# Substitutions in a nanobody against a nematode 5-hydroxyisourate hydrolase

The target was the probable 5-hydroxyisourate hydrolase R09H10.3 from Caenorhabditis elegans.

Target sequence: AVPTASISAHVLDISGGSPAGGVQILAYIQQNDDWTKIGSEFTQDNGRVDWVSPDFTLIPGTYRLVYITEPYYKAKNVESFYPYVEVVFNIRDATQHYHVPLTLSPWGYSTYRGS

Starting nanobody (VHH), numbered sequentially along the chain: EVQLVESGGRLVRTGGSLRLSCAASGLTSSTYPMSWFRQAPGKEREVVADINSDGTITWHADFVKGRFTISRDNAKNTVYLQMNSLKPEDTAVYYCARDLGSYLPFVDHWGQGTQVTVSS

The two are predicted to dock like this:
């Protein structure tokens, strides 16, 4: 079961209007200006990861998700501007769920805090 | 100049245990996040485990979870990999690395490696 206090992600390939499955998402927490890896998960066929760090207990801090997007587009023979995408965000209240979606195209992306 | 020297690799039977060590030198007073990687013959290097600079946060790859444990002793500038319940699939050269993000292009220092061989 996924704990309430967790970080989920979703990758939507807006150039094709479909979820992006098989995208690796690396998760890190910042300590003393260094990044410590806390997870490595792949998006499911529906483009989702329910908990990016299933063995980690969420704590307040600064987090970084790295979406390894280049292999996804290379498999489609599509040139992409980004070798990967990084999203850095703060968690102050480690009792909540945080959703970090990525809307992705070969030459642009957006992200926001979802639900 | 940073040098990383791995030791402890040897031949061991399936189900056996080993502890690998990685001694760092050339670091002044700072400690860094460190990783263990492995490379089997004909395969690419793959990350096995990561540890943050003070040793309070670790990550282990799914294929070693519950069997391997990364740890460190910063007084000795040494990082360890305790390997239990070894399988023939664990046969590889094991490398420690100073890791800026646990993704191969971001490793800035590698050790020379130590061979672990697991016999059936």
């Amino acid at each position: 079961a996924v704990p309430t206090a967790s970080i989920s992600a979703h990758v939507l390939d807006i150039s094709g209007g479909s979820p992006a499955g098989g995208v690796q998402i690396l998760a890190y927490i910042q300590q003393n200006d260094d990044w410590t890896k806390i997870g490595s998960e792949f998006t499911q066929d529906n483009g989702r990861v329910d908990w990016v760090s299933p063995d980690f207990t969420l704590i307040p801090g600064t987090y970084r998700l790295v979406y390894i997007t280049e292999p996804y587009y290379k498999a489609k023979n599509v040139e992409s501007f980004y070798p990967y995408v990084e999203v850095v965000f703060n968690i102050r209240d480690a009792t909540q769920h945080y959703h970090v979606p990525l809307t992705l195209s070969p030459w642009g992306y957006s992200t926001y805090r979802g639900s | 100049e940073v040098q990383l020297v791995e030791s402890g690799g040897r031949l061991v039977r399936t189900g056996g245990s080993l502890r690998l060590s990685c001694a760092a030198s050339g670091l002044t007073s700072s400690t860094y996040p460190m990783s263990w990687f492995r490379q089997a013959p004909g395969k690419e290097r793959e990350v096995v485990a990561d540890i943050n600079s003070d040793g309070t946060i670790t990550w282990h790859a799914d294929f070693v979870k519950g069997r391997f444990t990364i740890s460190r002793d910063n007084a000795k500038n040494t990082v360890y990999l305790q390997m239990n319940s070894l399988k023939p699939e664990d046969t590889a050269v094991y490398y420690c690395a100073r890791d800026l993000g646990s993704y191969l292009p971001f490793v800035d220092h590698w050790g020379q490696g130590t061979q672990v061989t697991v016999s059936s």

All structures and outcomes described here were computed rather than measured.

## Candidate 1: P33R

The P33R variant, altered in CDR1, was predicted to be a worse binder than the starting design, which served as the baseline. Neither molecule could be placed reliably on the target, so there were no trustworthy contacts to explain the cost of exchanging a small, rigid proline for a long, charged arginine. Pro33 stayed.

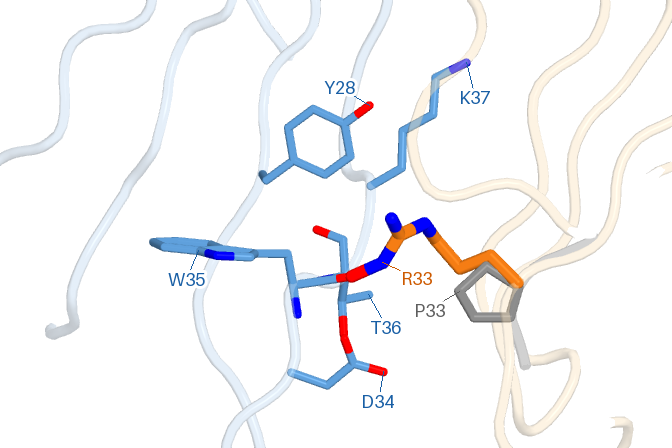
P33R near target Tyr28, Asp34, Trp35, Thr36 and Lys37, with the old binder laid onto the new pose, the old side chain gray, the new one orange and target residues blue. Dashes in these pictures mark polar contacts in a single prediction; only those that persist from model to model count as bonds in the text.

## Candidate 2: S53R

With S53R in CDR2, the nanobody was predicted to engage the target better than the baseline did. The serine version had no well-defined binding mode, whereas this one settled into a pose with Arg53 forming a salt bridge to target Asp34. Arginine has the reach and positive charge that serine lacks, and the pairing plausibly helped orient the binder. S53R became part of the baseline.

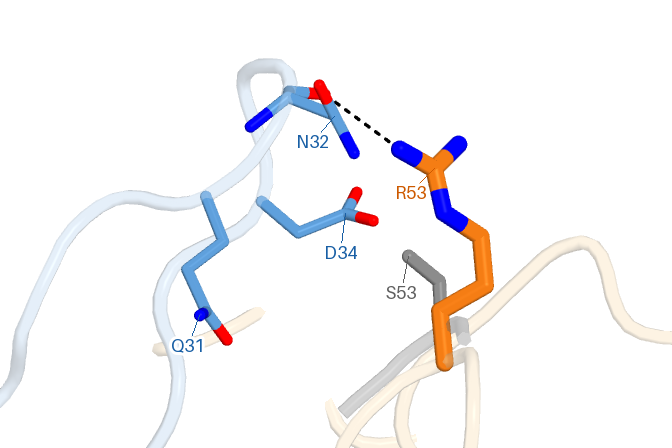
The S53R substitution with target Gln31, Asn32 and Asp34.

## Candidate 3: P33T

P33T was expected to bind far more loosely than the baseline. The binder's Pro33 had rested against target Asp34, and with threonine there the placement of the whole nanobody became uncertain. Losing the ring may have cost both that packing and some rigidity in CDR1, with nothing to compensate. The substitution was dropped.

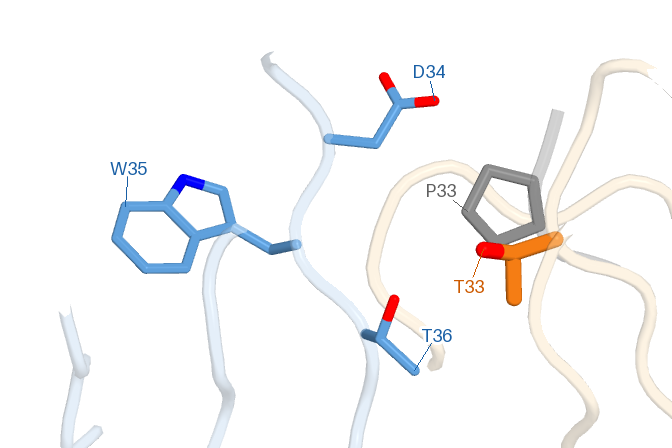
The P33T substitution with target Asp34, Trp35 and Thr36.

## Candidate 4: I57T

The CDR2 variant I57T was modelled as a much poorer binder than the baseline. Ile57 had lain against target Thr36 and Phe56, while the threonine version had no dependable pose. Both side chains are beta-branched, but threonine is smaller and polar, which suggested that this patch needed nonpolar bulk. Ile57 was retained.

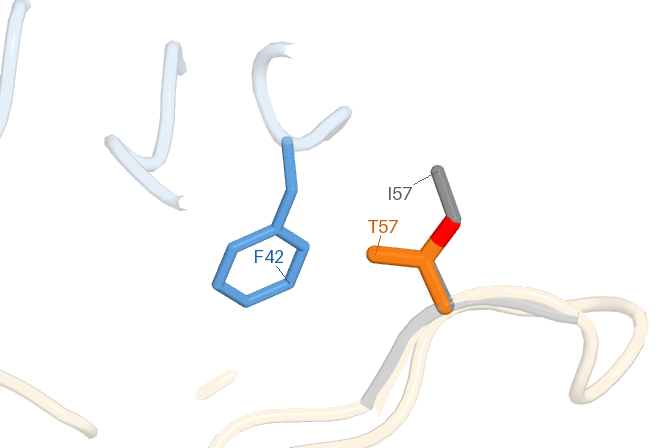
I57T with target Phe42, the old binder superimposed on the new pose.

## Candidate 5: G101M

With G101M in CDR3, predicted engagement of the target was worse than for the baseline. Methionine preserved the backbone hydrogen bond that glycine had made to target Arg64. The neighbouring binder Ser102 even gained packing and a backbone hydrogen bond with target Tyr28, plus a hydrogen bond to the backbone of target Trp35. However, binder Pro33 lost its contact with target Asp34, and binder Tyr103 parted from target Ile68. The added side chain probably shifted how the loops sat, at a cost the new contacts did not repay. Gly101 stayed.

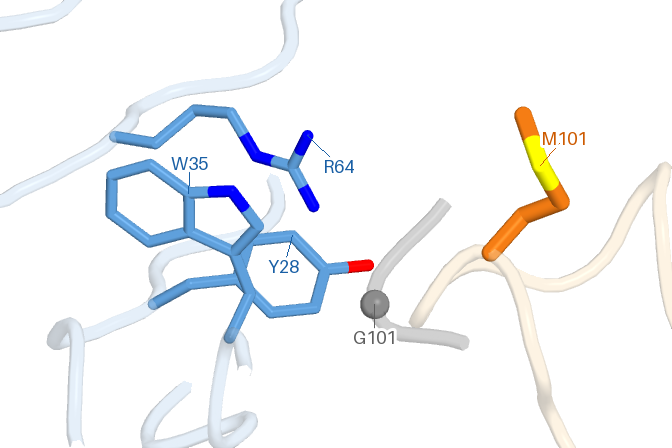
The G101M substitution with target Tyr28, Trp35 and Arg64.

## Candidate 6: D50E

D50E, in CDR2, gave looser computed binding than the baseline. Asp50 had nestled against target Lys37 and formed a salt bridge with it, but the glutamate variant could not be positioned with confidence. Since the charge was unchanged, the extra methylene presumably spoiled the fit of a closely spaced ion pair. Asp50 was kept.

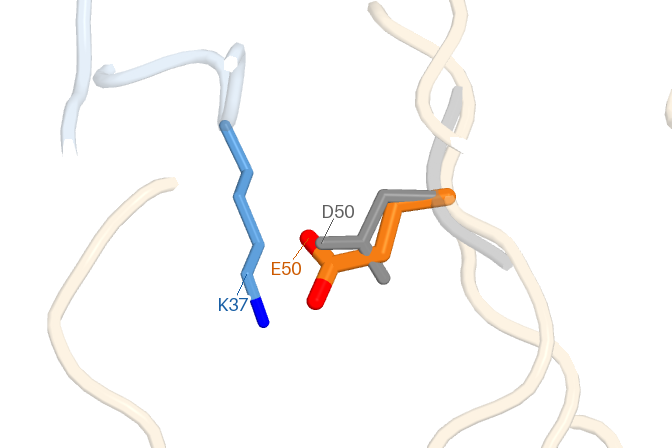
The D50E substitution with target Lys37.

## Candidate 7: G101W

The G101W variant was predicted to be a far worse binder than the baseline. Glycine had offered its backbone to target Arg64, and with tryptophan no reliable complex emerged. Taken with the milder loss for methionine, this suggested that the position had little room for a large side chain, or needed a backbone conformation that glycine adopts more easily. The baseline was unchanged.

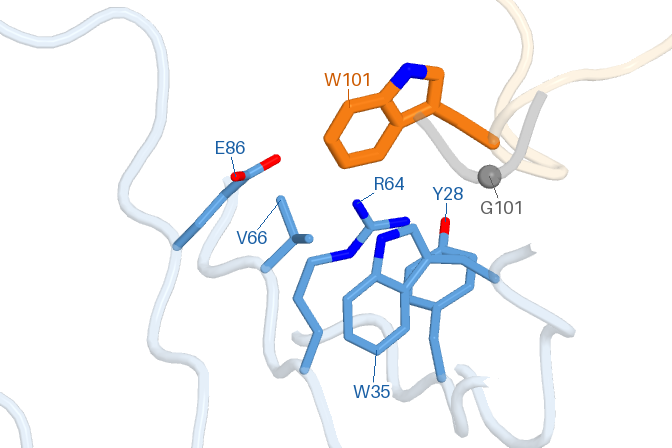
The G101W substitution with target Tyr28, Trp35, Arg64, Val66 and Glu86.

## Candidate 8: L104P

With L104P in CDR3, the modelled nanobody engaged the target far better than the baseline. Leu104 had made no consistent contact with the target. Pro104 sat against target Tyr84, and the adjacent binder Tyr103 gained a backbone hydrogen bond to that same tyrosine. Proline rings pair well with aromatic side chains and also restrict the backbone, so the substitution may have both added a contact and held Tyr103 in a useful position. L104P was carried forward with S53R.

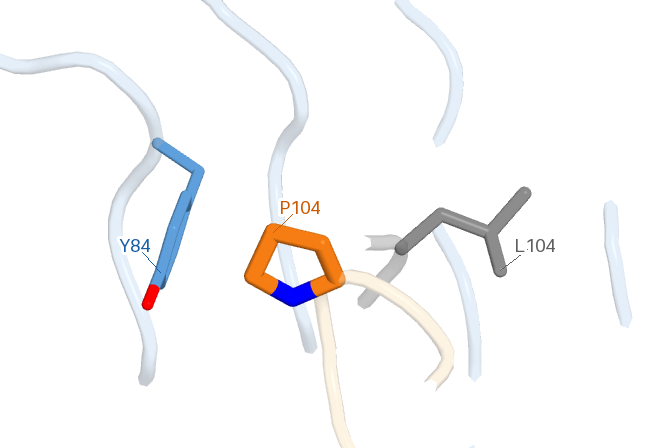
The L104P substitution with target Tyr84.

## Candidate 9: P33N

P33N was expected to bind more tightly than the baseline. Where proline had simply leaned on target Asp34, Asn33 formed a hydrogen bond with target Thr36. Elsewhere, binder Trp59 lost its packing against target Ile38. A short amide is a good partner for a threonine on an exposed strand, and the new bond apparently outweighed the lost packing. P33N joined S53R and L104P in the baseline.

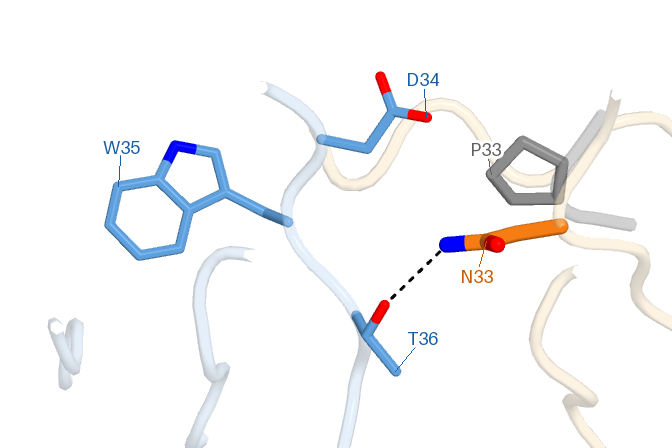
The P33N substitution with target Asp34, Trp35 and Thr36.

## Candidate 10: R53I

The R53I variant came out as a weaker predicted binder than the baseline. The salt bridge to target Asp34 disappeared, and Ile53 only grazed target Asn32. Binder Trp59 recovered its contact with target Ile38, but the salt bridge between binder Asp50 and target Lys37 was also lost. A hydrophobic side chain seemed a poor match for this polar part of the target, and Arg53 was retained.

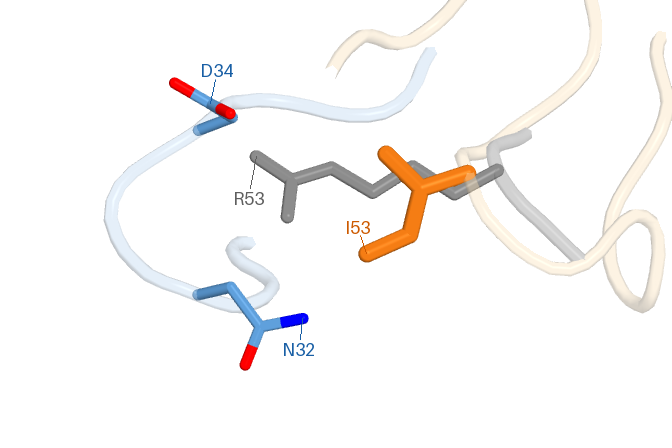
The R53I substitution with target Asn32 and Asp34.

## Candidate 11: N33L

With N33L in place, computed engagement was far worse than for the baseline. Asn33 had hydrogen-bonded to target Thr36, whereas the leucine variant had no convincing docked arrangement. Leucine resembles asparagine in shape but its side chain cannot form hydrogen bonds, which pointed to the polar amide as the useful feature. Asn33 stayed.

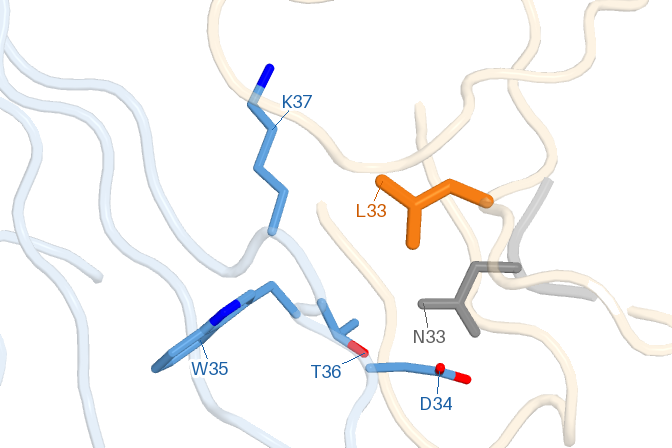
The N33L substitution with target Asp34, Trp35, Thr36 and Lys37.

## Candidate 12: N33T

N33T was predicted to loosen binding greatly relative to the baseline. In place of the hydrogen bond to target Thr36, Thr33 made only glancing contact with target Asp34, Trp35 and Thr36. Binder Trp59 again reached target Ile38, while binder Asp50 lost its salt bridge to target Lys37. Polarity alone was evidently insufficient, perhaps because threonine holds its hydroxyl too close to the backbone to stand in for the amide. The substitution was not kept.

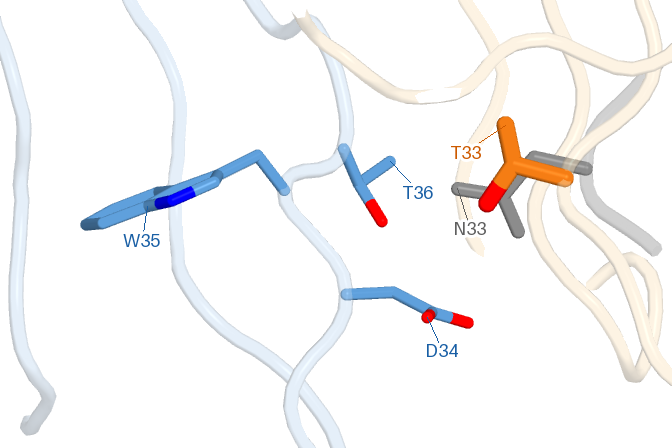
The N33T substitution with target Asp34, Trp35 and Thr36.

## Candidate 13: N33R

The N33R variant was modelled as a far worse binder than the baseline. Arg33 gave up the hydrogen bond to target Thr36, instead lying along target Asp34, Trp35 and Thr36 and bonding to the Trp35 backbone. Binder Ile57 gained contacts with target Ile29 and Gln31, as did binder Trp59 with target Ile38.

Against those gains, binder Asp50 lost both its packing and its salt bridge with target Lys37, and Trp59 left target Ser40. The long arginine probably reseated the nanobody at the expense of more valuable interactions. Asn33 remained in the baseline.

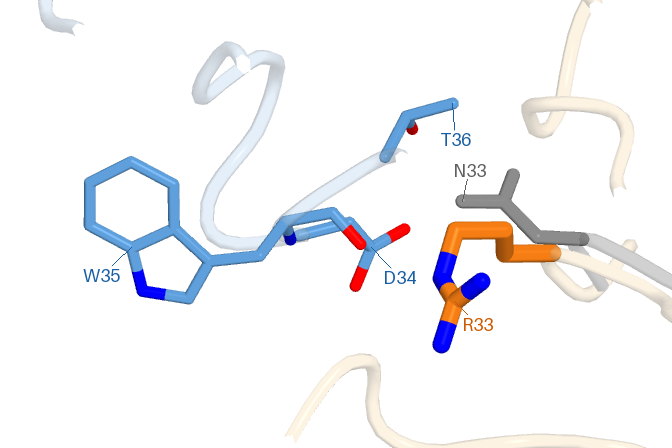
The N33R substitution with target Asp34, Trp35 and Thr36.

## Candidate 14: R53N

With R53N, the nanobody was expected to engage the target less well than the baseline. Asn53 merely brushed target Asn32, and the salt bridge to target Asp34 was gone. A close approach of like charges, binder Asp62 and target Glu41, was relieved, but this did not make up the difference. Serine, isoleucine and asparagine had all fared worse than arginine, consistent with a need for reach and positive charge. Arg53 was kept.

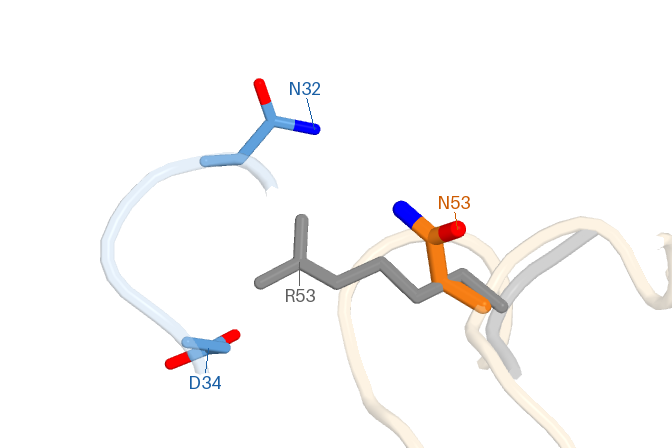
The R53N substitution with target Asn32 and Asp34.

## The final design and what the target favored

The best design was candidate 9, carrying P33N/S53R/L104P. It was predicted to bind far better than the starting nanobody, and its interface was modelled with confidence.

Final sequence: EVQLVESGGRLVRTGGSLRLSCAASGLTSSTYNMSWFRQAPGKEREVVADINRDGTITWHADFVKGRFTISRDNAKNTVYLQMNSLKPEDTAVYYCARDLGSYPPFVDHWGQGTQVTVSS

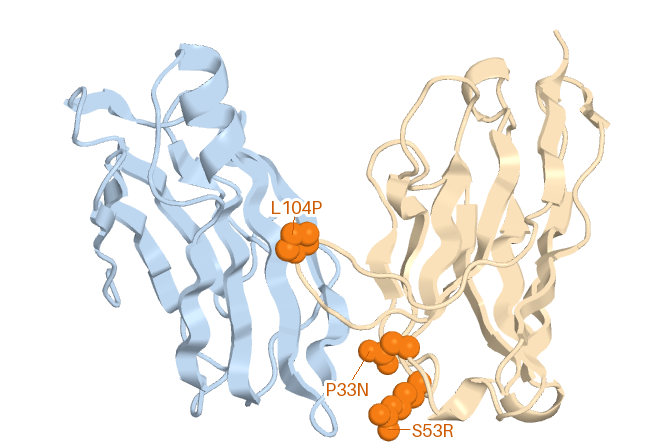
The whole final complex, with the target pale blue, the binder pale orange and the side chains that differ from the start shown as orange spheres.

Along the target's stretch from Gln31 to Ser40, the predictions favored closely matched polar partners. These were the amide of binder Asn33 for target Thr36, the short acid of Asp50 for target Lys37, and the long, basic Arg53 for target Asp34. Nonpolar bulk at binder Ile57 suited target Thr36 and Phe56. In CDR3, the preference was for glycine at 101, its backbone bonded to target Arg64, and proline at 104 against target Tyr84.

Other interface residues were never varied, so their importance could only be inferred. Binder Tyr103 covered a hydrophobic patch of target Leu26, Val66, Ile68 and Tyr84, and Trp59 lay over target Lys37, Gly39 and Ser40. Binder Asn52 hydrogen-bonded to target Gln31 and touched Thr36. In the binder's framework, Lys65 formed a salt bridge with target Asp55, while Asp62 remained close to the similarly charged target Glu41.

The predictions disfavored leucine, threonine or arginine at binder position 33, a longer acid at 50, the neutral residues tried at 53, threonine at 57 and bulky side chains at 101. Overall, they favored keeping the salt bridges to target Asp34 and Lys37 and the seating of CDR3 over gaining extra contacts that disturbed them.